Scientist: The target is a zinc finger DksA/TraR C4-type domain-containing protein from Streptosporangiaceae.

Target sequence: MGDIRSASRLLGEYQRHTAQLEELRALLHERLTAAREEWRALTEGGREPERPAGDGPVPLAWGRAERARTAVAEIEAAIERLDFGVYGTCGRCGTFIALERLRSVPHTRRCAACDDGRK

Starting minibinder: NYNNWPPFNMKGKSPETRAAARRLDRIARRISEKVESGELSKKEARELRRVYLFLLFMLAFDPGVDLDSVLAIIDILEEILA

Structure prediction before any mutation:
Amino acid sequence: MGDIRSASRLLGEYQRHTAQLEELRALLHERLTAAREEWRALTEGGREPERPAGDGPVPLAWGRAERARTAVAEIEAAIERLDFGVYGTCGRCGTFIALERLRSVPHTRRCAACDDGRK
Amino acid sequence: NYNNWPPFNMKGKSPETRAAARRLDRIARRISEKVESGELSKKEARELRRVYLFLLFMLAFDPGVDLDSVLAIIDILEEILA
């Protein structure tokens, strides 16, 4: 009898897949919290959302603040991809991103092949 | 941005698998349309997209997947989103 066994197997695979996505969602939220805290810390010391256009030198710490803001945006975008159903697929080639890469760089939009050699 | 995202690559799969994947792609677009129109909540859409993404994953990576079971679920999704 294949129908009951096939349904049971499919349910088990669905539960595993769902658990993996929930683990990655939790990781993304953990990283988002850390990134938001870093952004806040870097901007409390006298940095502001807007700076005067062209006046004076831009401090090197501004570059750190800009990278922190970018990290927050990237992680937020990854959570949006989870909600829309494209998370885990490469934004360039459409293939699935390896689970090990998602565990390391959960906000990535690209598989290793599409990202390799372009930095 | 979903409009810039490439479709899932089913290269090398059977005609039946590719047809199922095309039905899933239409389902994904319909989910988005119903969220925009307000007919579907964001929470409901997330649950439907979990099923959608899972079926696509099984079609892409499990050569032993029971296609009839996948098609039955696709039928249900299409009915829900009719």

Colleague: These structures and binding effects are model predictions, so experiments might show something different.

Scientist: Binder S69, in helix 3, just grazes target S6 and L10. Does S69W improve binding, or is it a liability?

Colleague: It's predicted to be a severe liability, so serine stays. The variant can't be placed reliably on the target. Tryptophan is probably too bulky for the space beside the target helix.

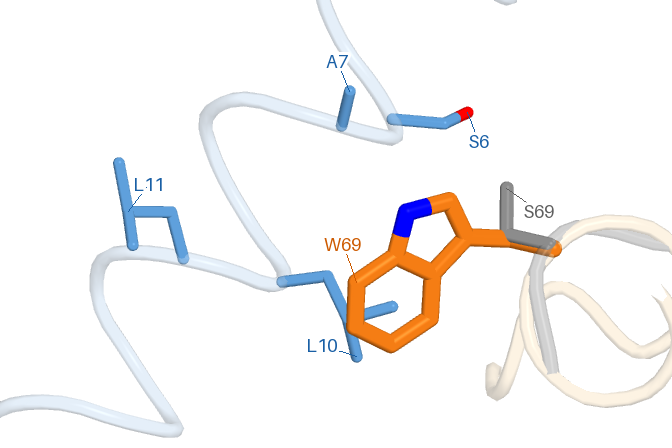
S69W overlaid on the baseline pose, with the old side chain gray, the new one orange, and target S6, A7, L10 and L11 blue. Throughout, dashed lines are the polar contacts of just the one model drawn; only those that persist from model to model count as bonds in the text.

Scientist: Binder L56, in helix 2, brushes target F96. Does the L56F variant hold on more tightly?

Colleague: Seemingly not; its predicted grip stays similar, and the baseline keeps leucine. The new ring rests against target F96, and binder N9 reaches target G94, but binder M58 loses target L10. The gains and the loss may cancel.

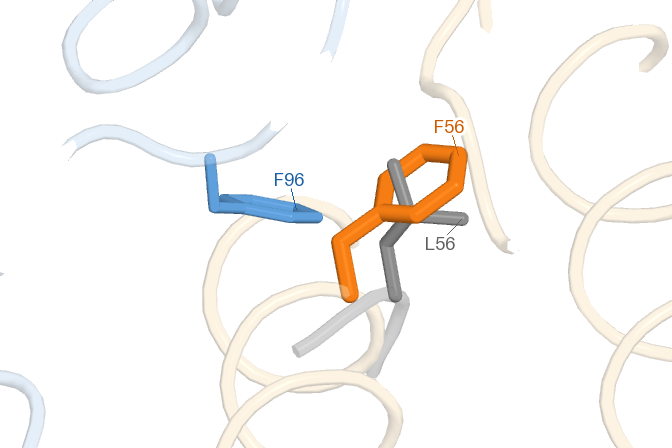
L56F beside target F96.

Scientist: Binder A60, a turn further along, sits against target F96. What's the binding verdict on A60Q?

Colleague: Indifferent: no real change is predicted, so alanine stays. Glutamine finds no lasting contact, and the binder shifts. Its W5 loses target R81, T89 and C90, while its R46 gains target F84 and G85 and its R50 gains target L21, perhaps in compensation.

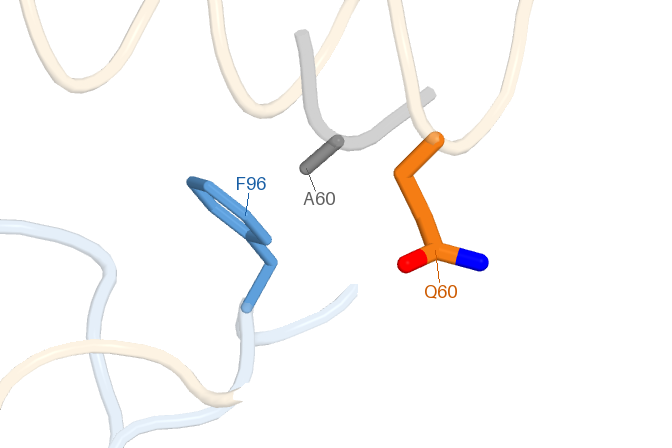
A60Q with target F96.

Scientist: Binder loop residue D62 forms a salt bridge with target R9. Does D62M help binding or hurt it?

Colleague: It hurts predicted binding, so we keep aspartate. Methionine lies against target E13 instead, while binder M58 loses that residue and binder D66 no longer nestles against target S6. A neutral side chain probably can't make up for the lost charge pair.

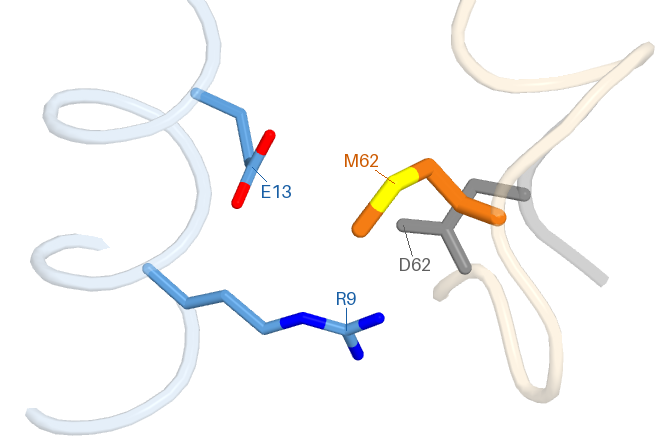
D62M with target R9 and E13.

Scientist: In the binder's opening loop, Y2 contacts target V86. Binder W5 lies against target R81, V86, C90 and G91 and hydrogen-bonds to T89. Does Y2F+W5E grip more tightly?

Colleague: Seemingly not; its modelled grip loosens, and neither swap is kept. No trustworthy bound arrangement emerges. Trading a broad indole ring for a small charged group is a plausible cause, but the two swaps aren't separated.

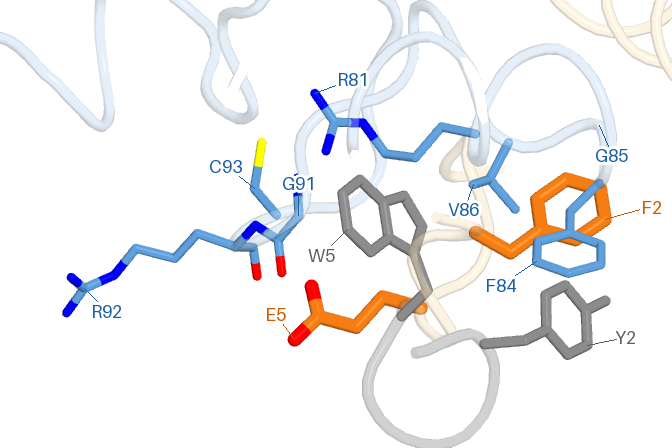
Y2F+W5E overlaid on the baseline pose, near target R81, F84, V86 and G91.

Scientist: Binder F61, in helix 2, leans on target F96, while binder S69 grazes target S6 and L10. What's the verdict on F61E+S69L?

Colleague: Favorable: much stronger predicted binding, and this becomes the baseline. Binder L69 fits against target A7 and L10, while E61 only skims target F96. Binder N9 gains target G94, binder R50 gains target T18, and binder R49 hydrogen-bonds to the backbone of target D83.

Leucine may fill a nonpolar gap that serine leaves open and tryptophan overfills, and glutamate may suit the nearby target R16. Neither swap can take the credit alone.

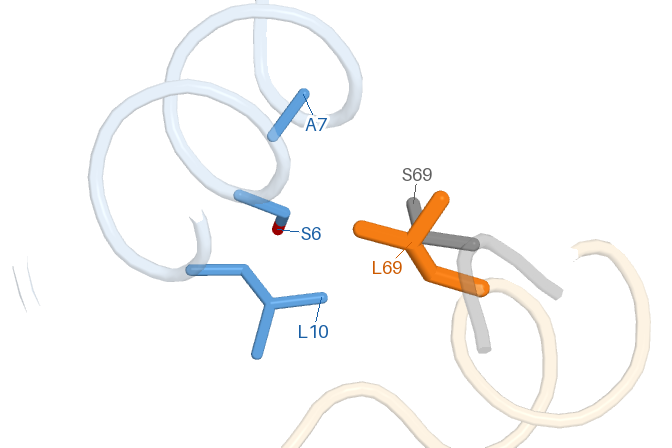
S69L with target S6, A7 and L10.

Scientist: Binder F54, in helix 2, nestles among target L10, E13, Y14 and H17. Is F54H an improvement or a liability?

Colleague: A major liability in the prediction, so phenylalanine stays. The binder's placement becomes uncertain. Histidine is smaller and more polar, and likely covers this face of the target helix poorly.

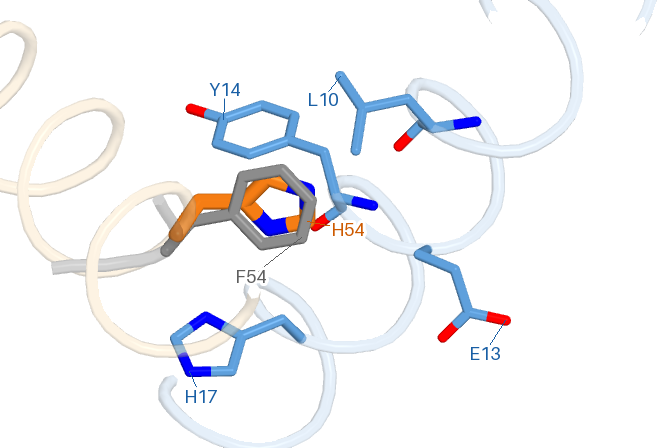
F54H overlaid on the baseline pose, with target L10, E13, Y14 and H17.

Scientist: Binder loop residue P7 lightly touches target C93 and G94, and binder A60 meets target F96. Does P7Q+A60Q hold on more tightly?

Colleague: Apparently not; its computed grip weakens, and the baseline stands. Binder Q7 makes a backbone-to-backbone hydrogen bond with target G94, but Q60 only brushes target T95 and F96. The binder shifts, and its W5 loses target R81, T89 and C90.

Proline's rigidity may help position the loop. A60Q alone is about neutral, but on the earlier baseline, so the blame isn't settled.

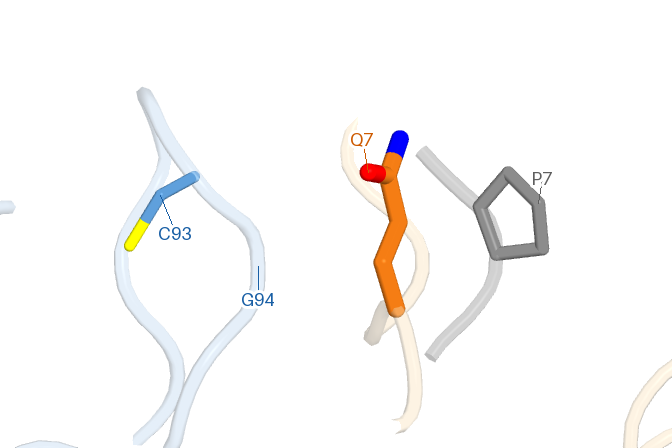
P7Q near target C93 and G94, with the old binder overlaid on the new pose.

Scientist: Binder M58, in helix 2, lies across target L10 and E13. What's the binding verdict on M58E?

Colleague: Unfavorable: far weaker predicted binding, so methionine remains. There's no dependable bound structure to inspect, but glutamate would probably take nonpolar cover from target L10 and repel target E13.

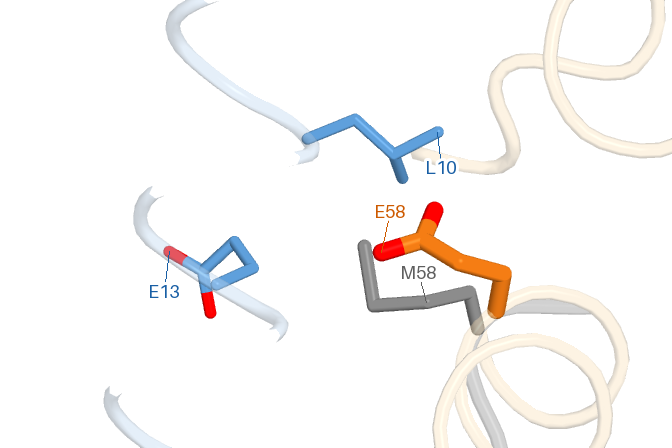
M58E overlaid on the baseline pose, beside target L10 and E13.

Scientist: Binder I73, in helix 3, makes only glancing contact with target L10. Does I73R improve binding, or is it a liability?

Colleague: It's expected to be a serious liability, and we keep isoleucine. The variant has no reliable docking position. So slight a contact doesn't explain that, though a long, charged side chain might disturb the binder's own helix packing or sit badly by the target's leucines.

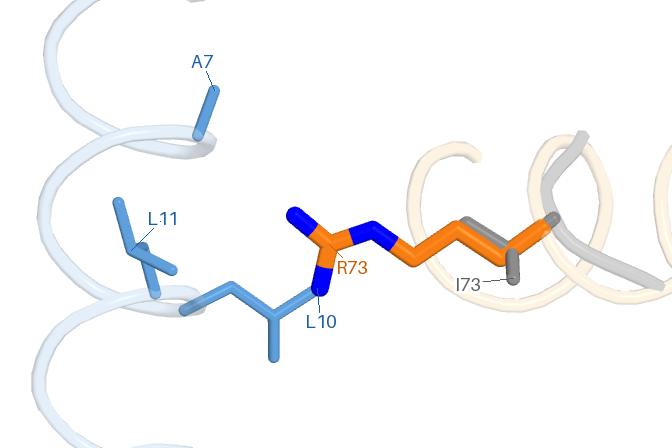
I73R overlaid on the baseline pose, with target A7, L10 and L11.

Scientist: In helix 2, binder L53 rests on target G85 and F96, and binder F54 on target L10, E13, Y14 and H17. Does L53T+F54Y tighten the hold?

Colleague: Seemingly not; the predicted hold loosens greatly, so both swaps are dropped. Binder T53 hydrogen-bonds to the backbone of target G85, and binder Y54 keeps the old ring's neighbors. However, binder positions 53 and 56 both lose their fit against target F96. Uncovering that ring could be costly, as could burying tyrosine's hydroxyl; this variant can't distinguish them.

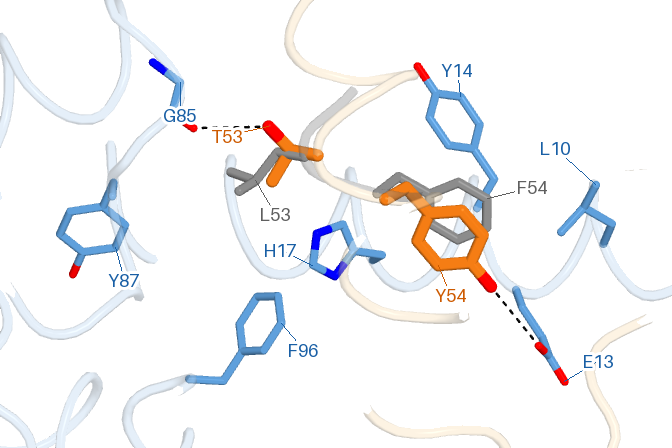
L53T+F54Y with target L10, E13, Y14, H17, G85 and F96.

Scientist: Binder E61 only skims target F96. What's the verdict on E61K?

Colleague: Unfavorable: much weaker computed binding, so glutamate stays. Lysine forms a salt bridge with target E13 but also approaches the positive target R16. Binder R50 and D66 lose their snug contacts with target T18 and S6, respectively. Repulsion and those losses may outweigh the new bridge.

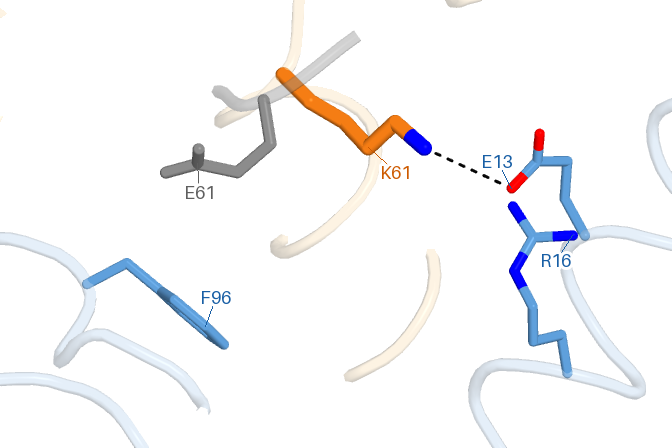
E61K with target E13, R16 and F96.

Scientist: Binder Y52, in helix 2, just reaches target G85. Does Y52F help or harm binding?

Colleague: It harms predicted binding badly and isn't kept. The bound arrangement becomes uncertain, although only a hydroxyl is removed. The contacts don't account for this; perhaps the position needs a polar tip.

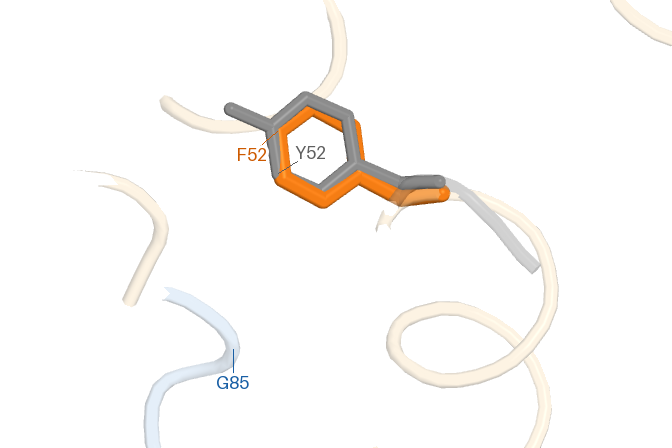
Y52F overlaid on the baseline pose, near target G85.

Scientist: Back to binder M58, which spans target L10 and E13. Does the M58H variant hold on more tightly?

Colleague: Seemingly not; its modelled grip slackens, so methionine stays. Histidine still meets target L10 and hydrogen-bonds to E13. Binder R46 and R50 gain contacts, but binder W5 loses target C90, G91 and R109. A flexible, nonpolar chain seems to fit best here, with a polar ring less disruptive than a negative charge.

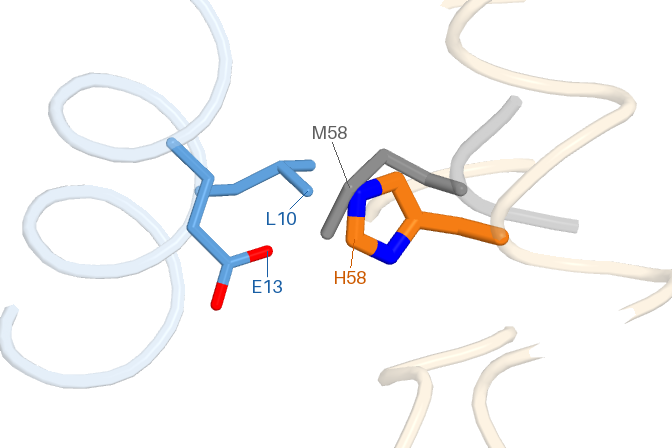
M58H beside target L10 and E13.

Scientist: Binder G64 sits in a loop, with no consistent target contact. What's the binding verdict on G64D?

Colleague: Favorable: stronger predicted binding, so it joins the baseline. Aspartate makes only faint contact with target R9. Opposite charges can attract without close packing, which may explain the gain, though replacing glycine could also steady the loop.

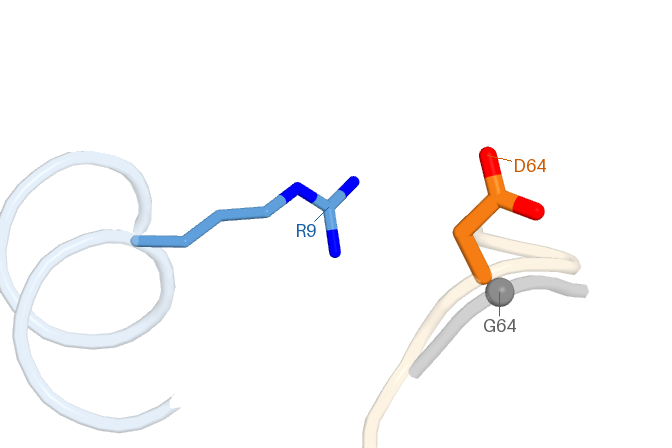
G64D near target R9.

Scientist: In this baseline, binder Y52 brushes target F84 and G85. Does Y52R improve binding, or is it a liability?

Colleague: It improves predicted binding and is carried forward. Arginine merely grazes target G85. Binder L53 gains target H17, while binder R49 loses target G85. Those small changes don't clearly explain it, but a preference for a polar tip would fit both arginine and tyrosine outranking phenylalanine.

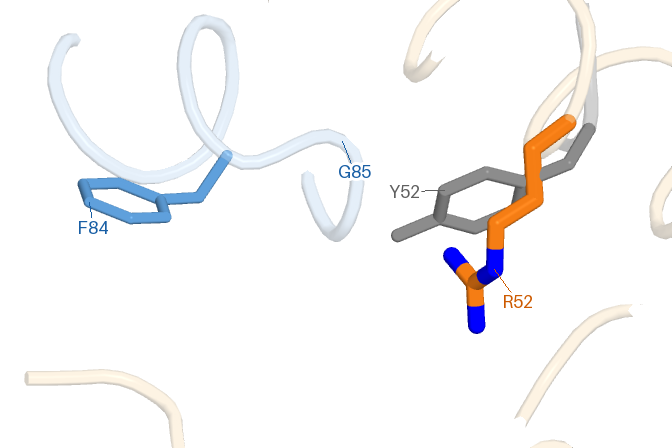
Y52R with target F84 and G85.

Scientist: Which design comes out best overall?

Colleague: The one carrying Y52R+F61E+G64D+S69L. It's predicted to bind far better than the start, and its interface is modelled with confidence.

Final sequence: NYNNWPPFNMKGKSPETRAAARRLDRIARRISEKVESGELSKKEARELRRVRLFLLFMLAEDPDVDLDLVLAIIDILEEILA

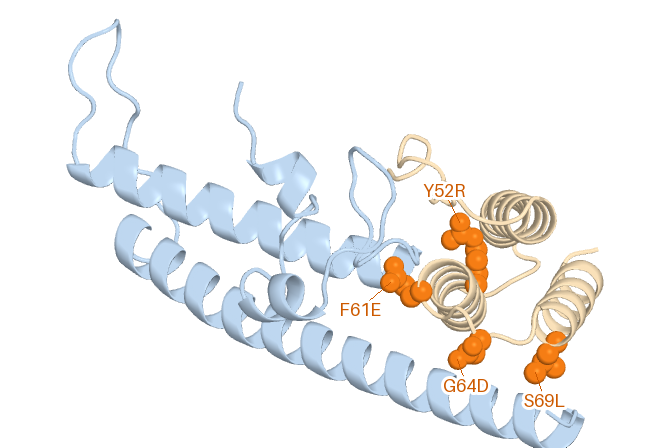
The whole final complex, with the target pale blue, the binder pale orange, and the side chains of Y52R+F61E+G64D+S69L as orange spheres.

Scientist: So what does this target want from a binder?

Colleague: The predictions favor well-fitted nonpolar side chains on two patches. Along the target helix around L10, binder F54 supplies an aromatic ring, M58 a flexible chain and L69 a medium-sized aliphatic one. Target F96 is covered by binder L53, L56, F57 and A60, along with F8, and enlarging position 56 or 60 brings no clear gain. The binder's opening loop adds the aromatic Y2 and W5 around target R81 and V86, with P7 possibly holding its shape.

Around those patches, they favor acidic binder residues at 62 and 64 near target R9, glutamate over lysine at binder 61, and a polar tip, preferably arginine, at binder 52.

On the binder, they argue against great bulk at 69, histidine at 54 or 58, glutamate at 58, arginine at 73 and phenylalanine at 52. They also warn against judging a swap by one new hydrogen bond or salt bridge, since variants that gain one while giving up packing elsewhere can be predicted to bind more weakly.